The surface this nanobody covers is a patchwork of helices, a short strand and neighbouring loops, with exposed hydrophobic side chains lying among polar and charged ones. It belongs to a GDSL-type esterase/lipase family protein from Clostridium ljungdahlii, and the sequence used here may be just one domain of that protein. Every structure and binding effect described here comes from computation, not experiment.

Target: MFRDSLTDIGQWNELLNNPYILNRGISGDNTSGALNRLSEVIKLKPRKIFIMIGINDIGKGLSTNEITKNYSKILGRIKKDLPNTIIYVESVLPINKDLFKTNTSEKQIIDLNISLNKLCKSLSVQYIDLYHLFTLPNENKLSYKYTVSGLHINGDGYRVWRDALKPYLQ

Starting nanobody: QVQLQESGGGLVQPGGSLRLSCAASGDLSGLSQSGWYRQSPGKQRELVATILSSGGTVHVYSVKGRFTISRENAKNAWYLQMNSLKPEDTGVYYCHAAQAGEPASWGQGTQVTVSS

This is the structural model for those sequences.
């Protein structure tokens, strides 16, 4: 299951050796949309599931607690229905508000990532901190090197992301 | 807070090697990244390599195959072995530590100079 903000996720299917469905959904992926489509992912019986969702939930005004509760439902459903599947939760990436007009704050993303890390620990789900790979030094801002839009990751950012996931794909 | 101190920089000829060391102290629980950044003259500080909490490593393309990052948990230290050095590798190298919910921690930097 892939983050919905990356339109070139097609390469992820080849990289992961198995298709993942939860990529781009209706109105952009959020935790509610992921819950609604989860049966489609479960039918594929993937060996590994990678989840990055939350930026659109924040944008729709959901609190960290509400988003974390939805994550708990998603992870609980996967663990129940696919007990042999390895689940990885990826941190929500930073944004660059110089380039991307939004009411979302960097603090909301940080708070969500803290909460997701704690949830993953409590559920024995692996958490991958990608956030700090993509920030500018000393800032909570997505590096200009990795984005044109301030939200979407460019080719240079994609390579960093791919390398960070490599240990989990073997 | 985490405190970081680099060592091992210096002057080296092209094709040479250096090993940088980062000694860390303070509350190291929950580190998600233990790594190295560099700042070349006239450029912004950029990632070189880092170790994720999984034990996996990320190296930027320009150093892949030449630089190797490693961590020694018992000593709270991580290292950057730099082989086949090029003049383009000249810069100030900073060790870096990150954990969720905290500002990143940085060392003071160590100069690496590769003479052409």
């Amino acid at each position: 299951m892939f983050r919905d903000s990356l339109t070139d996720i097609g390469q992820w299917n080849e990289l992961l050796n198995n298709p993942y469905i939860l990529n781009r959904g209706i109105s952009g992926d959020n935790t509610s949309g992921a819950l609604n489509r989860l049966s489609e992912v479960i039918k594929l019986k993937p060996r590994k599931i990678f989840i990055m969702i939350g930026i659109n939930d924040i944008g729709k005004g959901l609190s960290t607690n509400e988003i974390t509760k939805n994550y708990s439902k998603i992870l609980g459903r996967i663990k129940k229905d696919l007990p042999n599947t390895i689940i990885y939760v990826e941190s929500v990436l930073p944004i660059n508000k110089d380039l991307f007009k939004t009411n979302t704050s960097e603090k909301q993303i940080i708070d969500l990532n803290i909460s997701l890390n704690k949830l993953c620990k409590s559920l024995s789900v692996q958490y991958i901190d990608l956030y700090h790979l993509f920030t500018l030094p000393n800032e909570n801002k997505l590096s200009y090197k990795y984005t044109v839009s301030g939200l979407h990751i460019n080719g240079d950012g994609y390579r960093v992301w791919r390398d960070a996931l490599k240990p989990y794909l073997q | 807070q985490v405190q970081l101190q680099e060592s091992g920089g210096g002057l080296v000829q092209p094709g040479g090697s250096l090993r940088l060391s980062c000694a860390a102290s303070g509350d190291l629980s929950g580190l998600s990244q233990s790594g190295w950044y560099r700042q070349s003259p006239g450029k912004q500080r950029e990632l070189v390599a880092t170790i994720l909490s999984s034990g996996g490593t990320v190296h930027v393309y320009s150093v892949k195959g030449r630089f190797t990052i490693s961590r020694e948990n018992a000593k709270n230290a991580w290292y950057l072995q730099m082989n086949s050095l090029k003049p383009e590798d000249t810069g100030v190298y900073y060790c870096h530590a990150a954990q969720a919910g905290e500002p990143a921690s940085w060392g003071q930097g160590t100069q690496v100079t590769v003479s052409s």

Residues are numbered sequentially along each chain, without an antibody numbering scheme. In the starting model, the nanobody's CDR1 loop meets the target's Asp129, His132 and Leu133, CDR2 lies against Asp163, Ala164 and Tyr168, and CDR3 reaches His132. The nanobody's framework also takes part, covering the target's Pro137 and forming a salt bridge to its Lys145.

Each trial mutates the nanobody and compares the result with the reference, the best design up to that point.

## Trial 1: Gly56→Ala

Gly56, in CDR2, only grazes the target's Pro167. Changing it to alanine makes no real difference to the prediction, so the starting design remains the reference. The added methyl group does rest on Pro167, but this small contact apparently adds little.

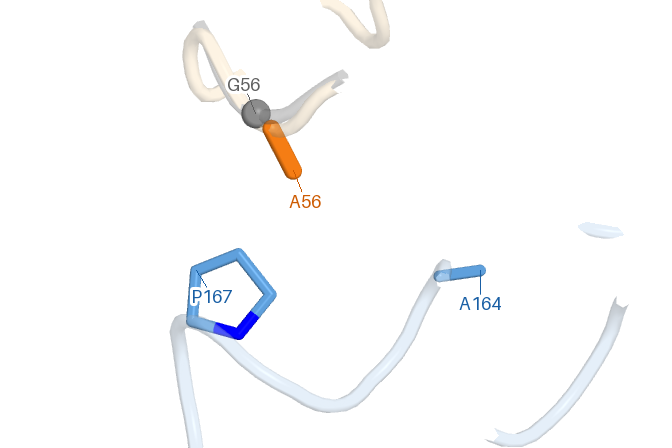
Gly56→Ala beside the target's Ala164 and Pro167, with the old side chain in gray, the new one in orange and target residues in blue. In every panel, a dashed line is a polar contact in that particular model; the discussion ignores those that don't recur across predictions.

## Trial 2: Leu52→Phe and Thr57→Lys

Both positions are in CDR2. Leu52 leans on the target's Ala164, while Thr57 brushes Asp163 and Pro167. The pair comes out ahead in the prediction and becomes the reference.

Phe52 spreads across the target's Ile128, Asp129, Leu133, Ala164 and Tyr168, whereas Lys57 hardly reaches Pro167. Elsewhere, the nanobody's Ala100 picks up the target's Ile114. An aromatic ring covering a largely hydrophobic patch is the more plausible source of the gain, though this trial cannot separate the two mutations.

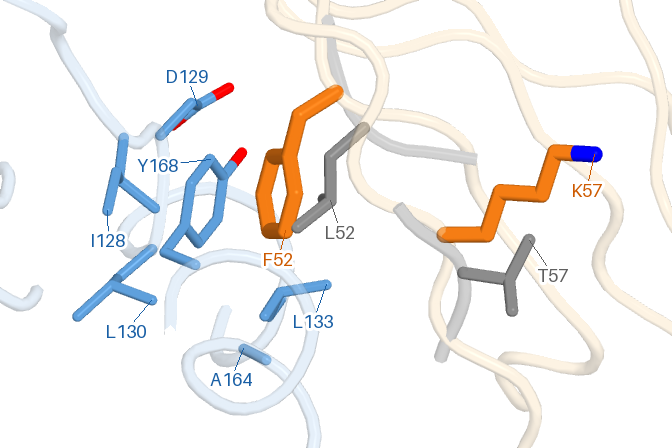
Leu52→Phe and Thr57→Lys, with the target's Ile128, Asp129, Leu133, Ala164 and Tyr168.

## Trial 3: Pro103→Leu

Pro103, in CDR3, has no steady contact with the target. Leucine here is predicted to stabilize the complex and is carried forward. It lies against the target's Glu139, probably using the nonpolar stem of that side chain. Removing proline may also give the loop more freedom to settle.

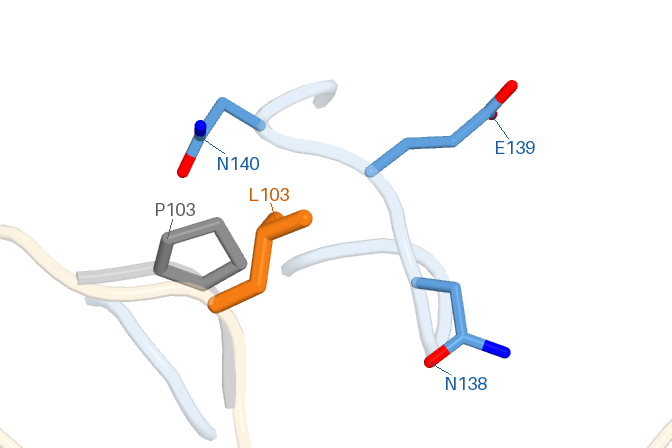
Pro103→Leu near the target's Asn138, Glu139 and Asn140.

## Trial 4: Ser54→Val and Ala98→Thr

Ser54, in CDR2, touches the target's Gln126 and Tyr168 and hydrogen-bonds to the tyrosine. Ala98, in CDR3, sits against the target's His132. The double mutant comes out far behind in the prediction and is dropped.

No reliable model of the complex emerges, so there are no new contacts to read. Valine cannot make the serine's hydrogen bond, and threonine might crowd His132, but either or both could be responsible.

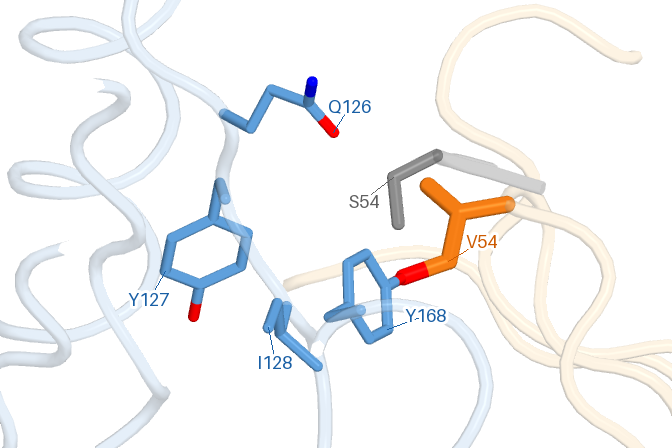
Ser54→Val with the target's Gln126, Tyr127, Ile128 and Tyr168.

## Trial 5: Gly56→Pro

In the current reference, the backbone of Gly56 hydrogen-bonds to the target's Tyr168. Proline is predicted to destabilize the complex, and glycine stays.

The new ring touches Pro167 and Tyr168, but the hydrogen bond is gone, and the nanobody's Phe52 slips off the target's Leu133. Since alanine was tolerated earlier, the likely trouble is proline's rigid backbone and missing amide hydrogen.

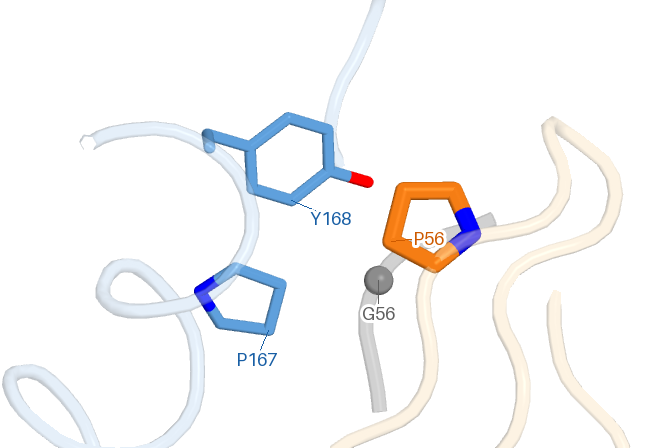
Gly56→Pro next to the target's Pro167 and Tyr168.

## Trial 6: Phe52→Ala

This mutation removes the ring that spans the target's Ile128, Asp129, Leu133, Ala164 and Tyr168. The variant comes out behind in the prediction, so Phe52 is retained.

Alanine manages only a faint touch on Tyr168, and the nanobody's Gly56 loses its hydrogen bond to that residue. Nearby Thr50 picks up the target's Leu133, apparently without making up the loss. This supports the idea that the patch needs a large hydrophobic side chain.

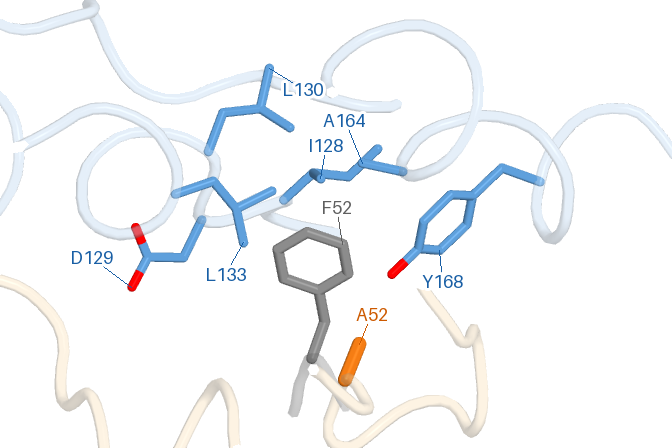
Phe52→Ala facing the target's Ile128, Leu133, Ala164 and Tyr168.

## Trial 7: Leu103→Met

Leu103, which rests on the target's Glu139, is exchanged for the unbranched, more flexible methionine. The prediction puts this variant far behind, and the reference stands.

Met103 contacts Asn138 instead of Glu139, while CDR2 loses its contact with the target's Gln126 and its backbone hydrogen bond to Tyr168. Leucine's shape may help seat the whole nanobody, although the contacts do not fully explain so large a drop.

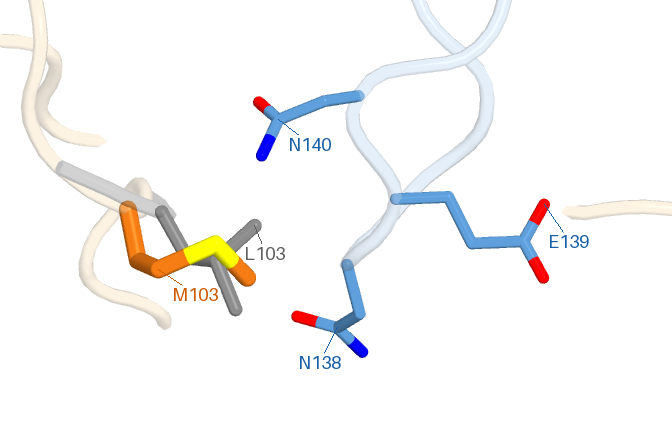
Leu103→Met alongside the target's Asn138, Glu139 and Asn140.

## Trial 8: Ala100→Val

Ala100, in CDR3, touches the target's Ile114. With valine in its place, the design comes out ahead in the prediction and takes over as the reference. The branched side chain keeps Ile114 and adds Asn113, Asn117 and Tyr127, suggesting that it fills space against the helix that alanine left open.

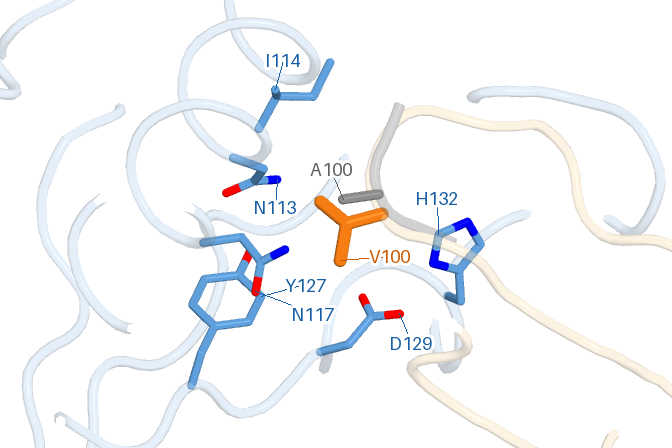
Ala100→Val with the target's Asn113, Ile114, Asn117 and Tyr127.

## Trial 9: Ser32→Thr

Ser32, in CDR1, sits against the target's Asp129 and hydrogen-bonds to it. Threonine comes out level in the prediction and is not adopted. It makes the same contacts, so the hydroxyl group common to both residues is probably what counts.

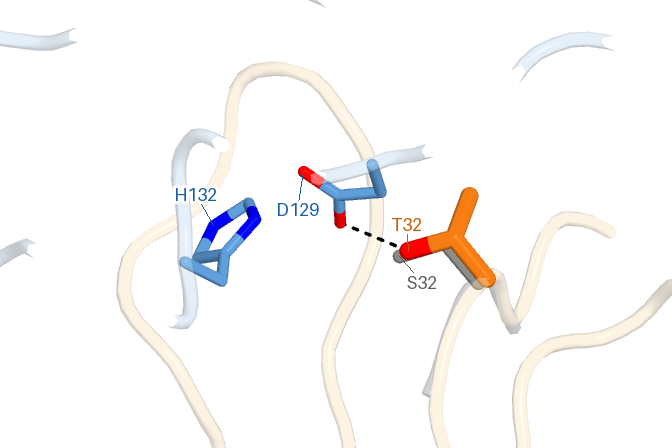
Ser32→Thr near the target's Asp129 and His132.

## Trial 10: Val100→Ser

Val100, nestled among the target's Asn113, Ile114, Asn117 and Tyr127, gives way to a small polar residue. This is predicted to destabilize the complex severely, and valine is kept.

The variant cannot be placed on the target with any confidence. Serine presumably both underfills the site and makes a poor partner for the hydrophobic Ile114.

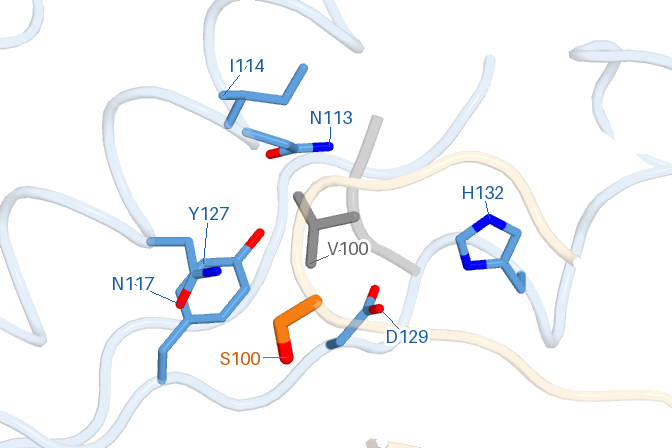
Val100→Ser with the target's Asn113, Ile114, Asn117 and Tyr127.

## Trial 11: Ala98→Gly and Gln99→Glu

These CDR3 neighbours both face the target's His132, with Ala98 resting on it and Gln99 just skimming it. Together the mutations leave the prediction essentially unchanged, and neither is carried forward.

Gly98 nearly loses touch with His132, while Glu99 gains a backbone hydrogen bond to it. The effects may cancel, or both may simply be small.

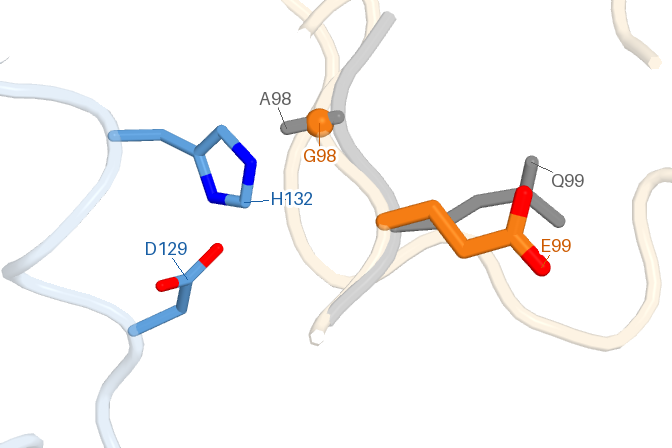
Ala98→Gly and Gln99→Glu beside the target's Asp129 and His132.

## Trial 12: Val100→Thr

Threonine has nearly the shape of Val100, but puts a hydroxyl in place of a methyl where the nanobody meets the target's Asn113, Ile114, Asn117 and Tyr127. It comes out behind in the prediction, leaving the reference as it is.

Thr100 keeps Ile114 and forms a hydrogen bond to the target's Asp129, but gives up the other contacts. Taken with alanine and serine, this suggests that the site favors nonpolar bulk, which a new hydrogen bond does not replace.

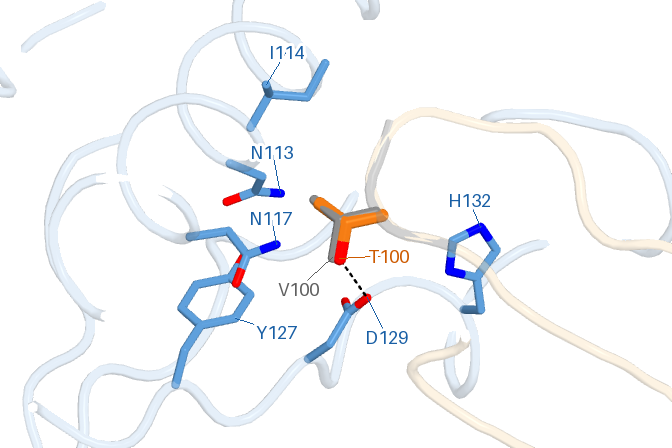
Val100→Thr with the target's Asn113, Ile114, Asn117, Tyr127 and Asp129.

## Trial 13: Gln33→Tyr and Gly101→Ile

Gln33, in CDR1, hydrogen-bonds to the backbone of the target's Asp129 and touches Leu133. Gly101, in CDR3, lightly brushes the target's Ile110, Ile114 and His132. A large destabilization is predicted for the pair, which is discarded.

The modelling finds no dependable binding arrangement. Both mutations add bulk close to the target, so crowding is plausible, but it cannot be pinned on either one.

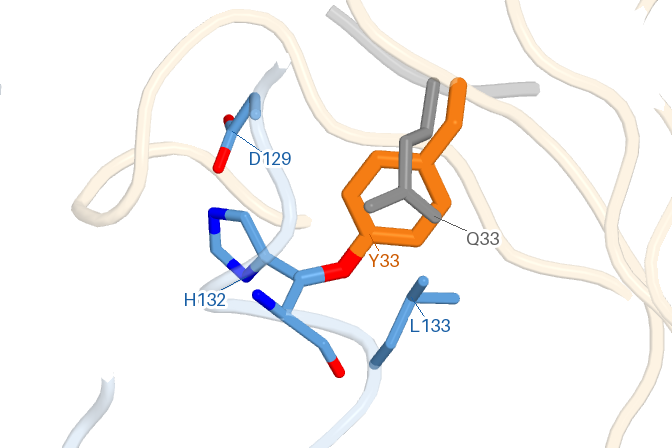
Gln33→Tyr with the target's Asp129, His132 and Leu133.

## Trial 14: Gln33→Asn

Here Gln33, with its hydrogen bond to the target's Asp129 backbone and its contact with Leu133, is shortened by one carbon. The change is predicted to stabilize the complex and joins the reference.

Asn33 preserves the hydrogen bond and lets go of Leu133, which the nanobody's framework residue Leu47 now touches. A shorter amide may make the same bond at less cost in flexibility, while leaving Leu133 to a more hydrophobic partner.

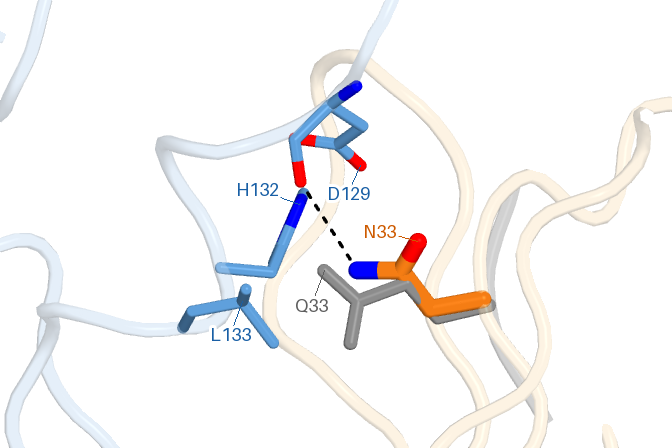
Gln33→Asn with the target's Asp129, His132 and Leu133.

## Trial 15: Ser54→Tyr

Ser54, hydrogen-bonded to the target's Tyr168, is replaced with a much larger aromatic residue. The design falls behind in the prediction and is set aside.

Tyr54 loses the hydrogen bond and only skims Gln126 and Tyr168. The nanobody's Phe52 also comes away from the target's Ile128 and Tyr168, and Leu47 from Leu133. The ring seems too big for the spot, disturbing its neighbours' fit.

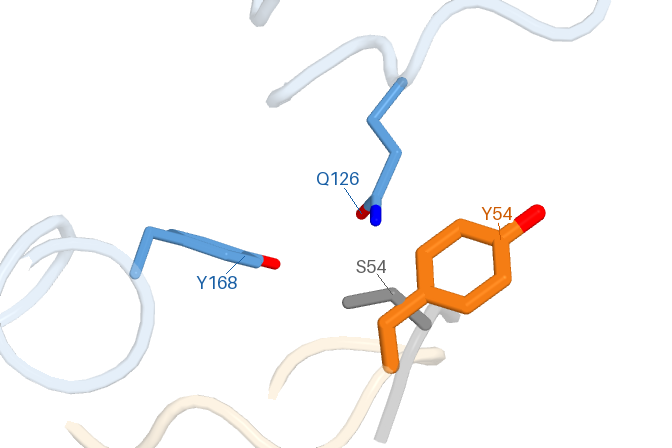
Ser54→Tyr near the target's Gln126 and Tyr168.

## Trial 16: Ser54→Arg and Leu103→Tyr

These mutations lie in different loops, where Ser54 hydrogen-bonds to the target's Tyr168 and Leu103 rests on its Glu139. The combination comes out far behind in the prediction, and the reference holds.

Arg54 has no bond to Tyr168 and scarcely meets Gln126. Tyr103 spreads over the target's Asn138, Glu139 and Asn140, while the nanobody's Val100 loses the target's Tyr127. This trial alone cannot apportion the loss.

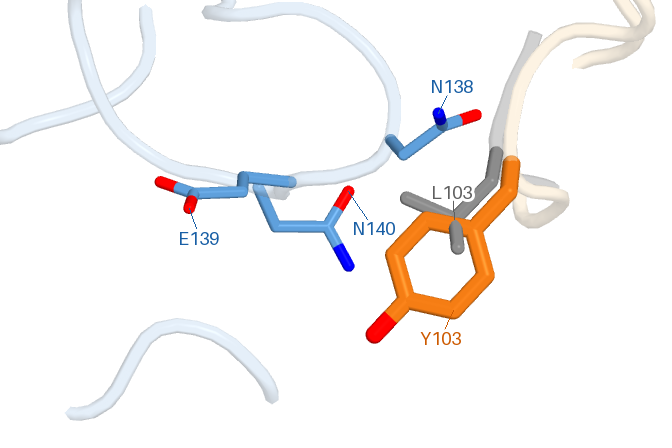
Leu103→Tyr with the target's Asn138, Glu139 and Asn140.

## Trial 17: Leu103→Tyr

Now tyrosine replaces Leu103, the partner of the target's Glu139, with Ser54 left in place. On its own it is predicted to destabilize the complex strongly, so leucine stays. That is enough to account for the previous result, leaving the effect of Arg54 unresolved.

Tyr103 again covers Asn138, Glu139 and Asn140, but the nanobody's Phe52 loses the target's Leu133, and Val100 loses Tyr127. Like methionine, tyrosine reaches Asn138 while contacts elsewhere disappear, hinting that longer side chains here shift the nanobody out of position.

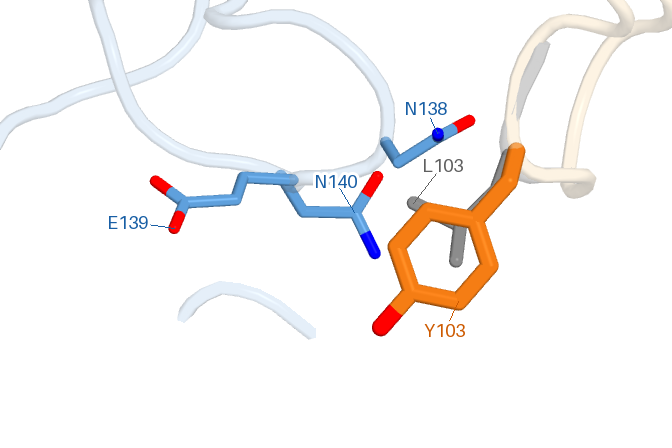
Leu103→Tyr alone, against the target's Asn138, Glu139 and Asn140.

## Trial 18: Ser54→Asp

Aspartate brings a short, negatively charged side chain to the spot where Ser54 hydrogen-bonds to the target's Tyr168. It comes out ahead in the prediction and becomes the reference.

Asp54 keeps that bond and settles against both Gln126 and Tyr168. Elsewhere, the nanobody's Asn33 adds a hydrogen bond to the target's Asp129, Val58 reaches Pro167, and Tyr61 makes a backbone hydrogen bond to Asp163. A carboxylate is a good acceptor for a tyrosine hydroxyl, and this one is probably compact enough to avoid the disruption seen with Tyr54.

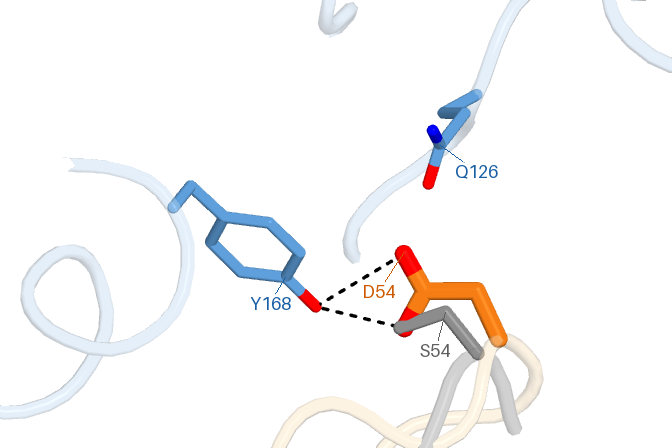
Ser54→Asp with the target's Gln126 and Tyr168.

## The resulting design

The best design overall carries Gln33→Asn, Leu52→Phe, Ser54→Asp, Thr57→Lys, Ala100→Val and Pro103→Leu. It comes out far ahead of the starting nanobody in the prediction, and its interface is modelled with confidence.

Final nanobody: QVQLQESGGGLVQPGGSLRLSCAASGDLSGLSNSGWYRQSPGKQRELVATIFSDGGKVHVYSVKGRFTISRENAKNAWYLQMNSLKPEDTGVYYCHAAQVGELASWGQGTQVTVSS

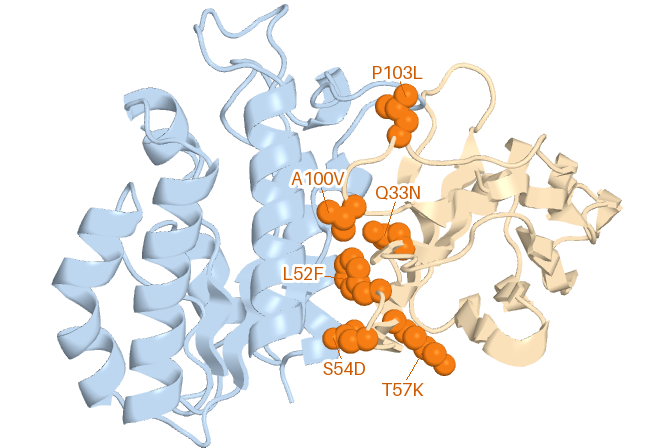
The whole final complex, with the target in pale blue, the nanobody in pale orange and side chains that differ from the start as orange spheres.

## What this target wants from a binder

The predictions favor hydrophobic side chains of well-matched size at three nanobody positions. Position 52 suits a large one, such as phenylalanine, over the target's Ile128, Leu133, Ala164 and Tyr168. Position 100 does best with valine against the helix bearing Asn113, Ile114 and Asn117, and position 103 with leucine against Glu139.

Alongside these, they favor short polar side chains: serine or threonine at 32 and asparagine at 33 for the target's Asp129, and aspartate at 54 for its Tyr168. The framework supports the modelled interface, with Arg45 and Trp106 on the target's Pro137, Leu47 on its Leu133 and Glu46 paired with its Lys145, although none of these was varied.

The predictions argue against alanine at 52, tyrosine at 54, proline at 56, polar residues such as serine or threonine at 100, and methionine or tyrosine at 103. On this surface, they favor a side chain that fits its own site and preserves the contacts around it over one that merely touches more of the target.